# Mutating a nanobody against a bacterial nucleotidyltransferase domain-containing protein

Target sequence: MSVQGGFQIREVVDWGAGERRRRRLEAELERIVAALPQLGVRRAILFGSLARGDVGGQSDLDLIFIVDTGEPFIERCGRFYQALAPAVGMDLLVYTPAELEAMRERPFLRHALRNAKVIYEA

Starting nanobody: QLQLVESGGGLVQAGGSMRLSCAASGSISRSIMGWHRQAPGKQRELVAAINRGGTLYDDSVKGRFTISRDNTKNTVYLQMNSLKVEDTAVYYCARGDYSPGYKIYWGQGTQVTVSS

The site on the target combines a helical stretch (F73, I74, C77, Y81), a strand (D91, L92, L93, Y95) and neighboring residues, including acidic D60 and D62. Numbering runs sequentially along each chain rather than following an antibody scheme, and all mutations are in the binder. Every structure and change in binding here comes from computation, not experiment. Each design is compared with the incumbent, the best so far.

## R52→Y and G96→L

Problem: What follows from R52→Y in CDR2 with G96→L in CDR3?

Solution: The pair is predicted to be very damaging, and no reliable pose emerges. Tyrosine cannot replace arginine's salt bridge to target D91, and leucine may crowd target I74, which G96 only grazes. Either could be responsible.

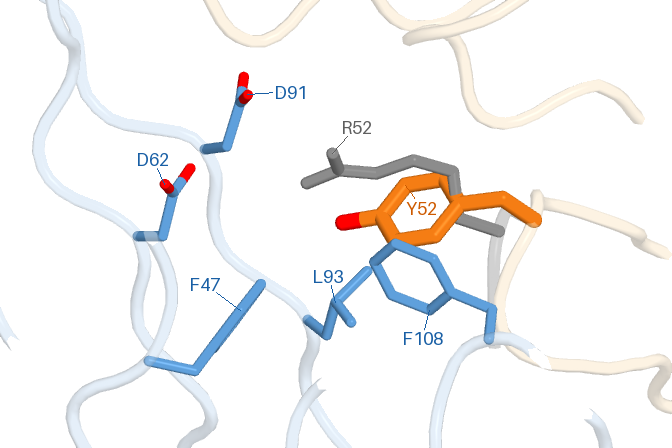
R52→Y overlaid on the earlier pose, with the old side chain gray, the new orange, and target residues including D91 and F108 blue. The close-ups each come from a single predicted structure, whose polar contacts are dashed; the text follows the consensus of the predictions, so the two can differ.

## A49→W and Y98→L

Problem: How does A49→W in CDR2 fare with Y98→L in CDR3?

Solution: It scores far below the incumbent, with its placement uncertain. Tryptophan may not fit where A49 meets target F73. Leucine lacks the ring that Y98 lays against target Y81, D91 and L92, and its side chain cannot hydrogen-bond to the L92 backbone.

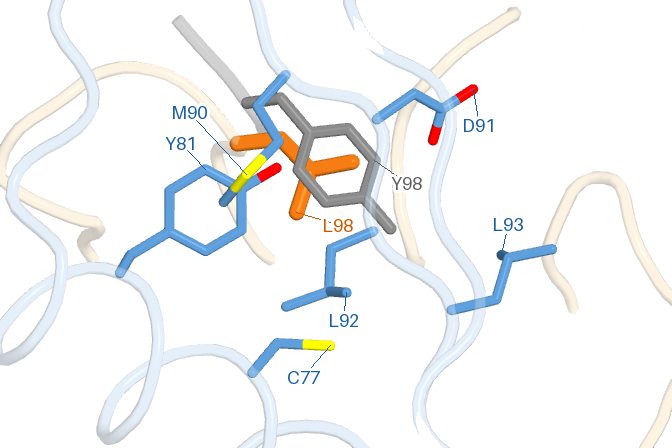
Y98→L beside target Y81, D91 and L92.

## R30→S and G53→R

Problem: What about R30→S in CDR1 and G53→R in CDR2?

Solution: The calculation strongly disfavors them and settles on no clear pose. Serine cannot keep R30's salt bridges to target D60 and D91, while arginine would bring bulk and charge near hydrophobic target F108 and L109.

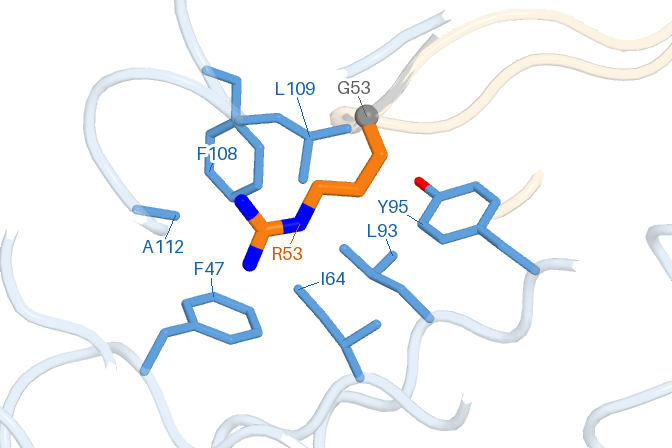
G53→R overlaid on the earlier pose, near target Y95, F108 and L109.

## A94→W

Problem: What does A94→W do at the base of CDR3?

Solution: It is computed to be highly unfavorable. Alanine only brushes target I74, so there may be little room for tryptophan, though the new contacts are too uncertain to tell.

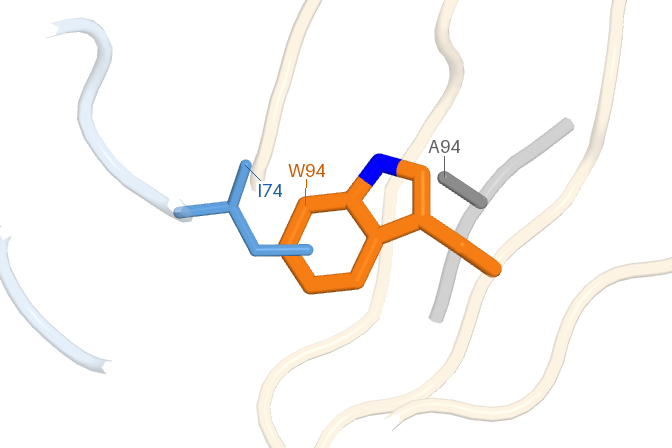
A94→W beside target I74.

## Y102→K and I104→L

Problem: How does CDR3 take Y102→K with I104→L?

Solution: This design scores far lower and lacks a dependable pose. Y102 lies against target C77, G78 and Y81 and hydrogen-bonds to the I74 backbone, while I104 meets target E75. Charged, flexible lysine probably covers this helix poorly, but its effect is not isolated.

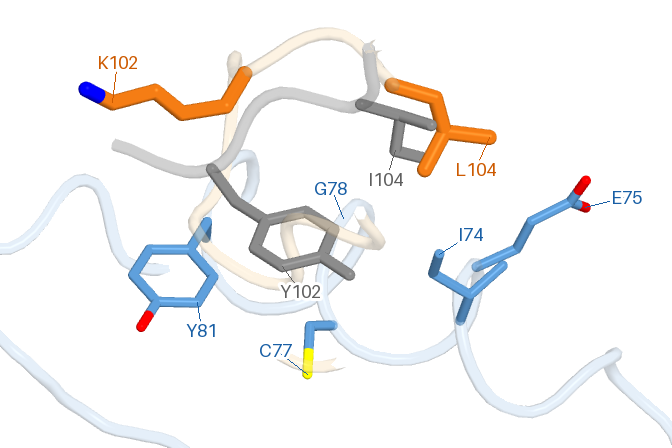
Y102→K and I104→L overlaid on the earlier pose, near target I74, E75 and Y81.

## N51→S and L56→S

Problem: What happens with N51→S and L56→S in CDR2?

Solution: The pair is disfavored, and its pose is unresolved. Both original residues touch target F73; N51 also hydrogen-bonds to target Y95, and L56 reaches target E99 and M103. Two small serines may leave too much of this surface uncovered.

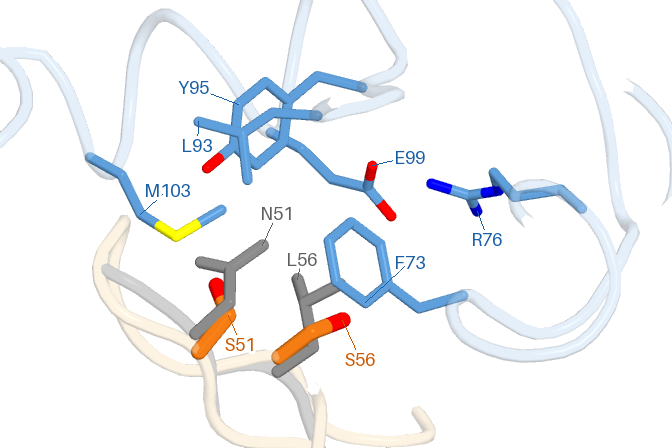
N51→S and L56→S near target F73, Y95, E99 and M103.

## Y102→T

Problem: How does Y102→T fare alone?

Solution: It is predicted to be severely damaging, with no trustworthy placement. Threonine retains a hydroxyl but probably cannot span target I74 to Y81 as the aromatic side chain does.

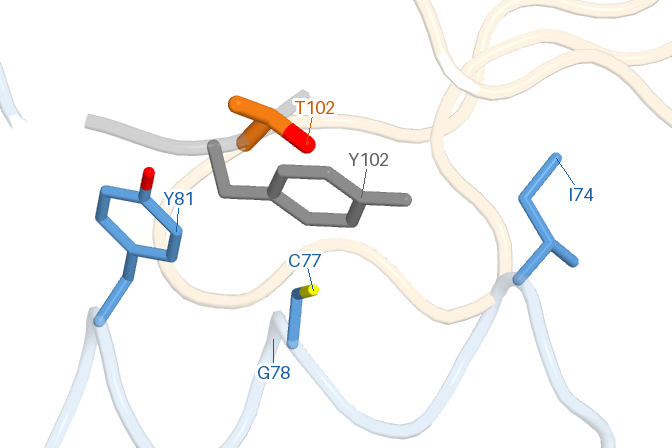
Y102→T overlaid on the earlier pose, beside target I74, C77, G78 and Y81.

## G53→E

Problem: What is the effect of G53→E in CDR2?

Solution: The design scores far below the incumbent and cannot be placed reliably. Glycine lightly touches target Y95, F108 and L109, among others, and burying a carboxylate in such nonpolar surroundings is likely to be costly.

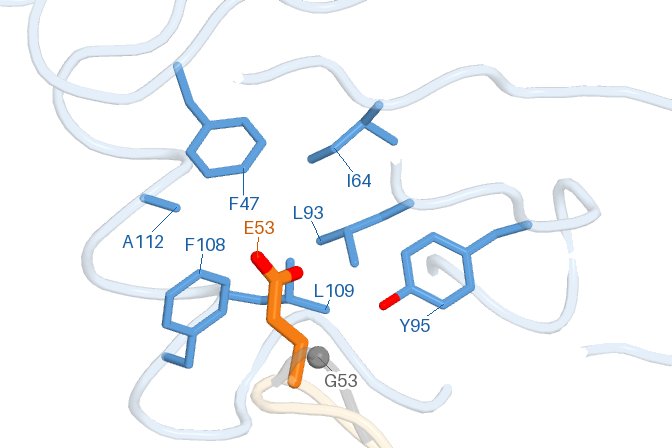
G53→E overlaid on the earlier pose, near target F47, I64, L93 and L109.

## G53→L and G101→D

Problem: What comes of G53→L together with G101→D in CDR3?

Solution: The pair is computed to be favorable and becomes the incumbent. L53 nestles against target D62, L63 and D91 through L93. The pose shifts: binder I32 gains target C77, and binder N51 trades target F73 and Y95 for a hydrogen bond to the L92 backbone. Position 101 merely grazes the target, first at Y81 and now at Q82, so leucine's packing is the likelier cause, though it is not tested alone.

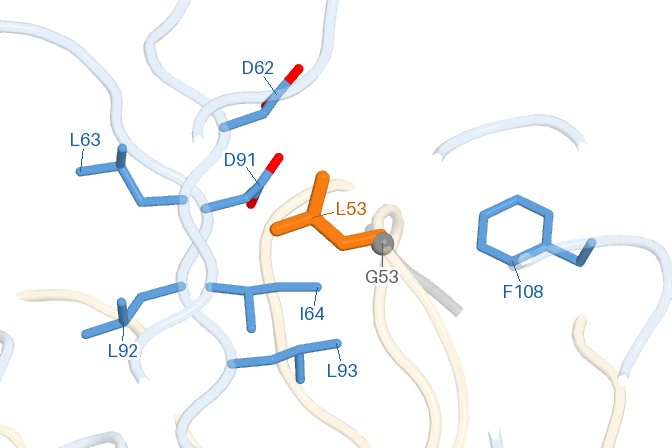
G53→L near target D62, D91 and L93, with the old binder overlaid on the new pose.

## R52→K and I104→K

Problem: How do two lysines, R52→K and I104→K, compare?

Solution: They are heavily disfavored, leaving the pose in doubt. R52 now bridges target D62 and D91, which lysine may do less well despite its matching charge. The other lysine replaces I104's nonpolar contact with target I74 and E75.

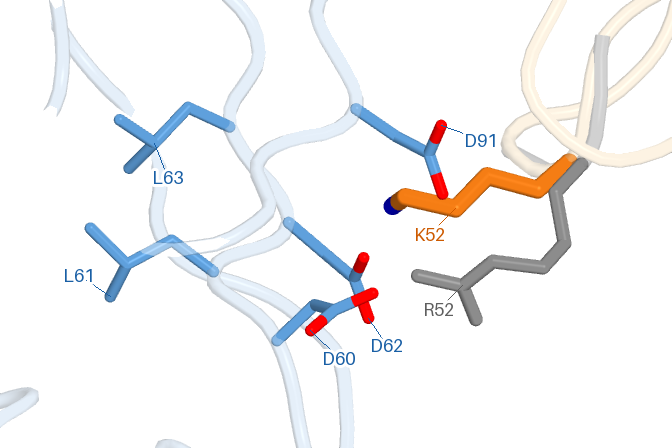
R52→K overlaid on the earlier pose, beside target D60, D62 and D91.

## Y102→F

Problem: What does removing a hydroxyl through Y102→F do?

Solution: It is predicted to be advantageous and is carried forward. The hydrogen bond to the target I74 backbone gives way to packing against that residue, while contacts with target G78 and Q82 persist. Alongside the lysine and threonine results, this suggests that the ring is what matters.

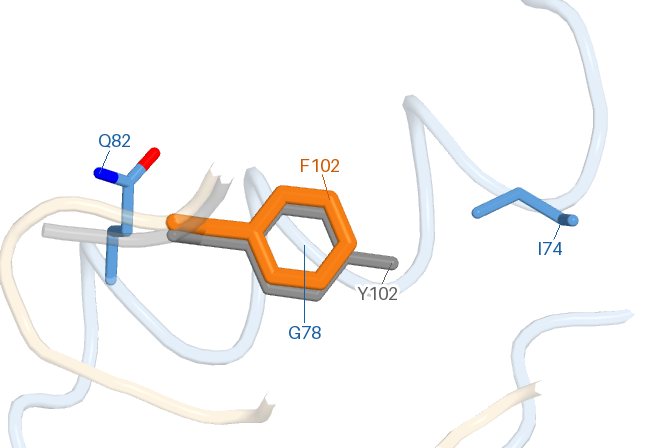
Y102→F beside target I74, G78 and Q82.

## N51→S

Problem: How does N51→S fare with binder L56 intact?

Solution: It scores above the incumbent and replaces it. Serine gives up the hydrogen bond to target L92 and makes little contact itself. However, binder L53 moves from target D62 and D91 to F47 and I64, and binder I32 gains target L93. The smaller residue may let its neighbors find more hydrophobic partners.

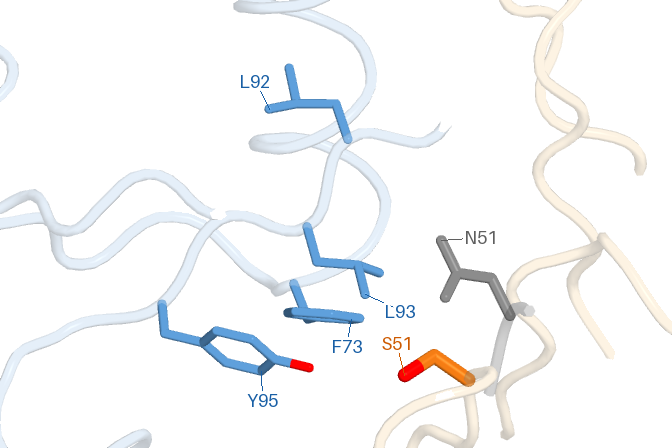
N51→S near target F73, L92, L93 and Y95.

## T55→P and S99→G

Problem: What results from T55→P in CDR2 and S99→G in CDR3?

Solution: The calculation favors the pair, and both are kept. Proline replaces threonine's side-chain hydrogen bond to target R106 with packing and preserves the backbone bond. G99 makes a backbone hydrogen bond to target Y81, which serine only skims, although binder D101 and F102 lose some contacts. Either mutation may help by shaping its loop.

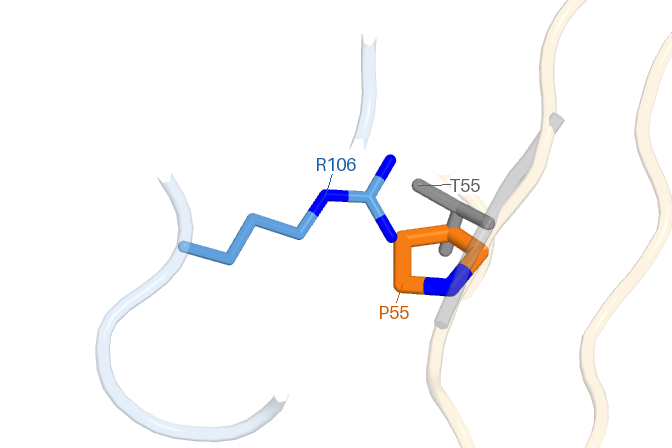
T55→P beside target R106.

## G99→S and I104→E

Problem: What if G99→S accompanies I104→E?

Solution: The result is computed to be very unfavorable, and the pose changes. Position 99 leaves target Y81 for F73, and position 104 leaves target I74 and E75 to hover near R106 through F108. Repulsion between glutamate and target E75 may contribute.

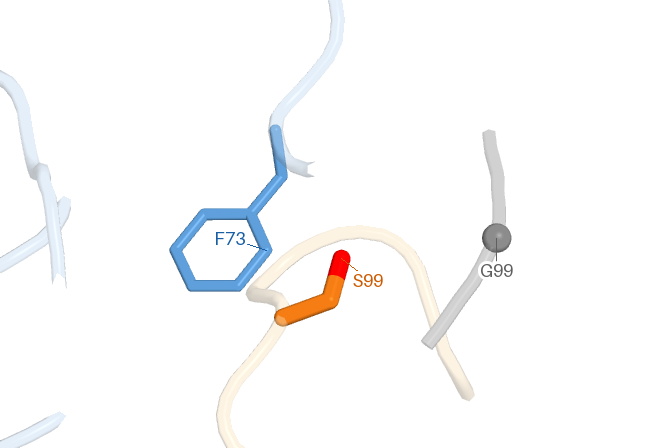
G99→S near target F73, with the old binder overlaid on the new pose.

## R30→F

Problem: How does CDR1 respond to R30→F?

Solution: It is predicted to be tolerated, scoring about level, so the incumbent stays. The salt bridge to target D60 disappears and phenylalanine finds no lasting partner, while binder H36 gains a hydrogen bond to target E75. That bridge appears dispensable or replaceable.

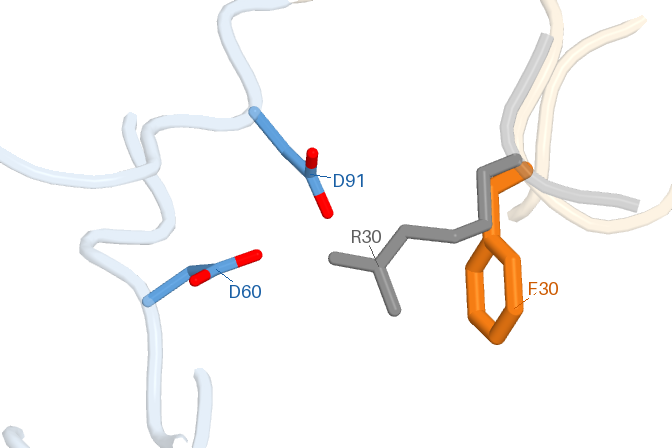
R30→F near target D60 and D91.

## L53→R and G99→S

Problem: What happens when L53→R is paired with G99→S?

Solution: The design scores far below the incumbent. Arginine gains salt bridges to target D62 and D91 but loses leucine's contacts with I64 and L109, and binder I32 and S51 lose target L93. Serine forfeits the backbone bond to target Y81. The new charge pairs apparently cannot repay these losses.

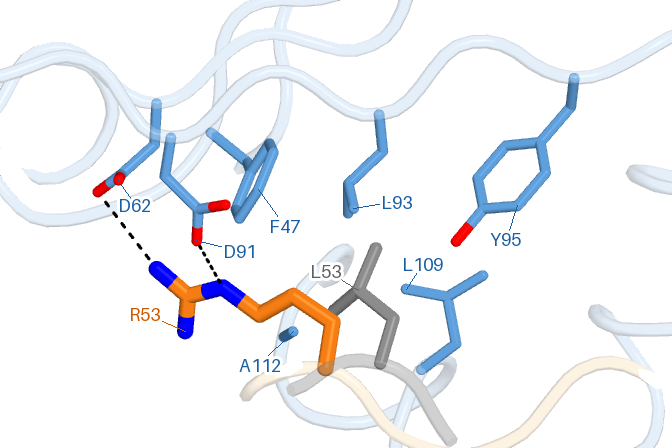
L53→R among target F47, D62, D91, L93 and L109.

## What this target wants

The best design comes from the T55→P and S99→G step and also carries N51→S, G53→L, G101→D and Y102→F. It scores far above the start, with a confidently predicted interface.

Final nanobody: QLQLVESGGGLVQAGGSMRLSCAASGSISRSIMGWHRQAPGKQRELVAAISRLGPLYDDSVKGRFTISRDNTKNTVYLQMNSLKVEDTAVYYCARGDYGPDFKIYWGQGTQVTVSS

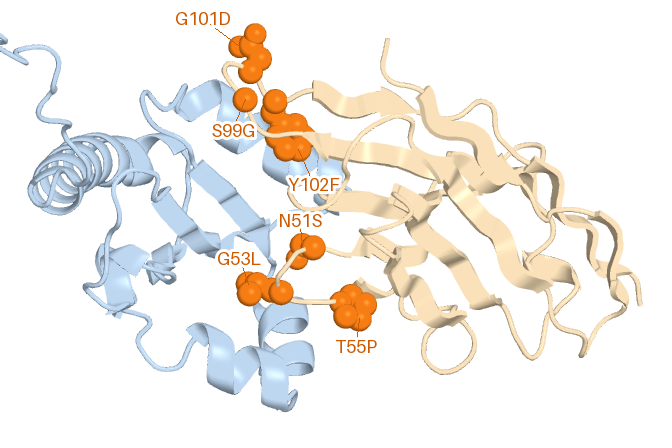
The final complex, with the target pale blue, the binder pale orange and the mutated side chains as orange spheres.

The predictions favor broad hydrophobic coverage: binder L53 against target F47, I64, L93 and L109, and binder I32, A49, L56 and I104 around target F73 and I74. They favor aromatic rings at binder 98 and 102 along the target's strand and helix, and arginine at binder 52 to pair with target D62 and D91. In this pose, a small serine suits binder 51, while binder P55 and G99 supply backbone hydrogen bonds.

The calculations argue against glutamate at binder 53, tryptophan at 94 and threonine at 102. Less directly, paired mutations warn against arginine at 53, charge at 102 or 104, bulk at 49 or 96, and replacing binder R52, L56, Y98 or G99.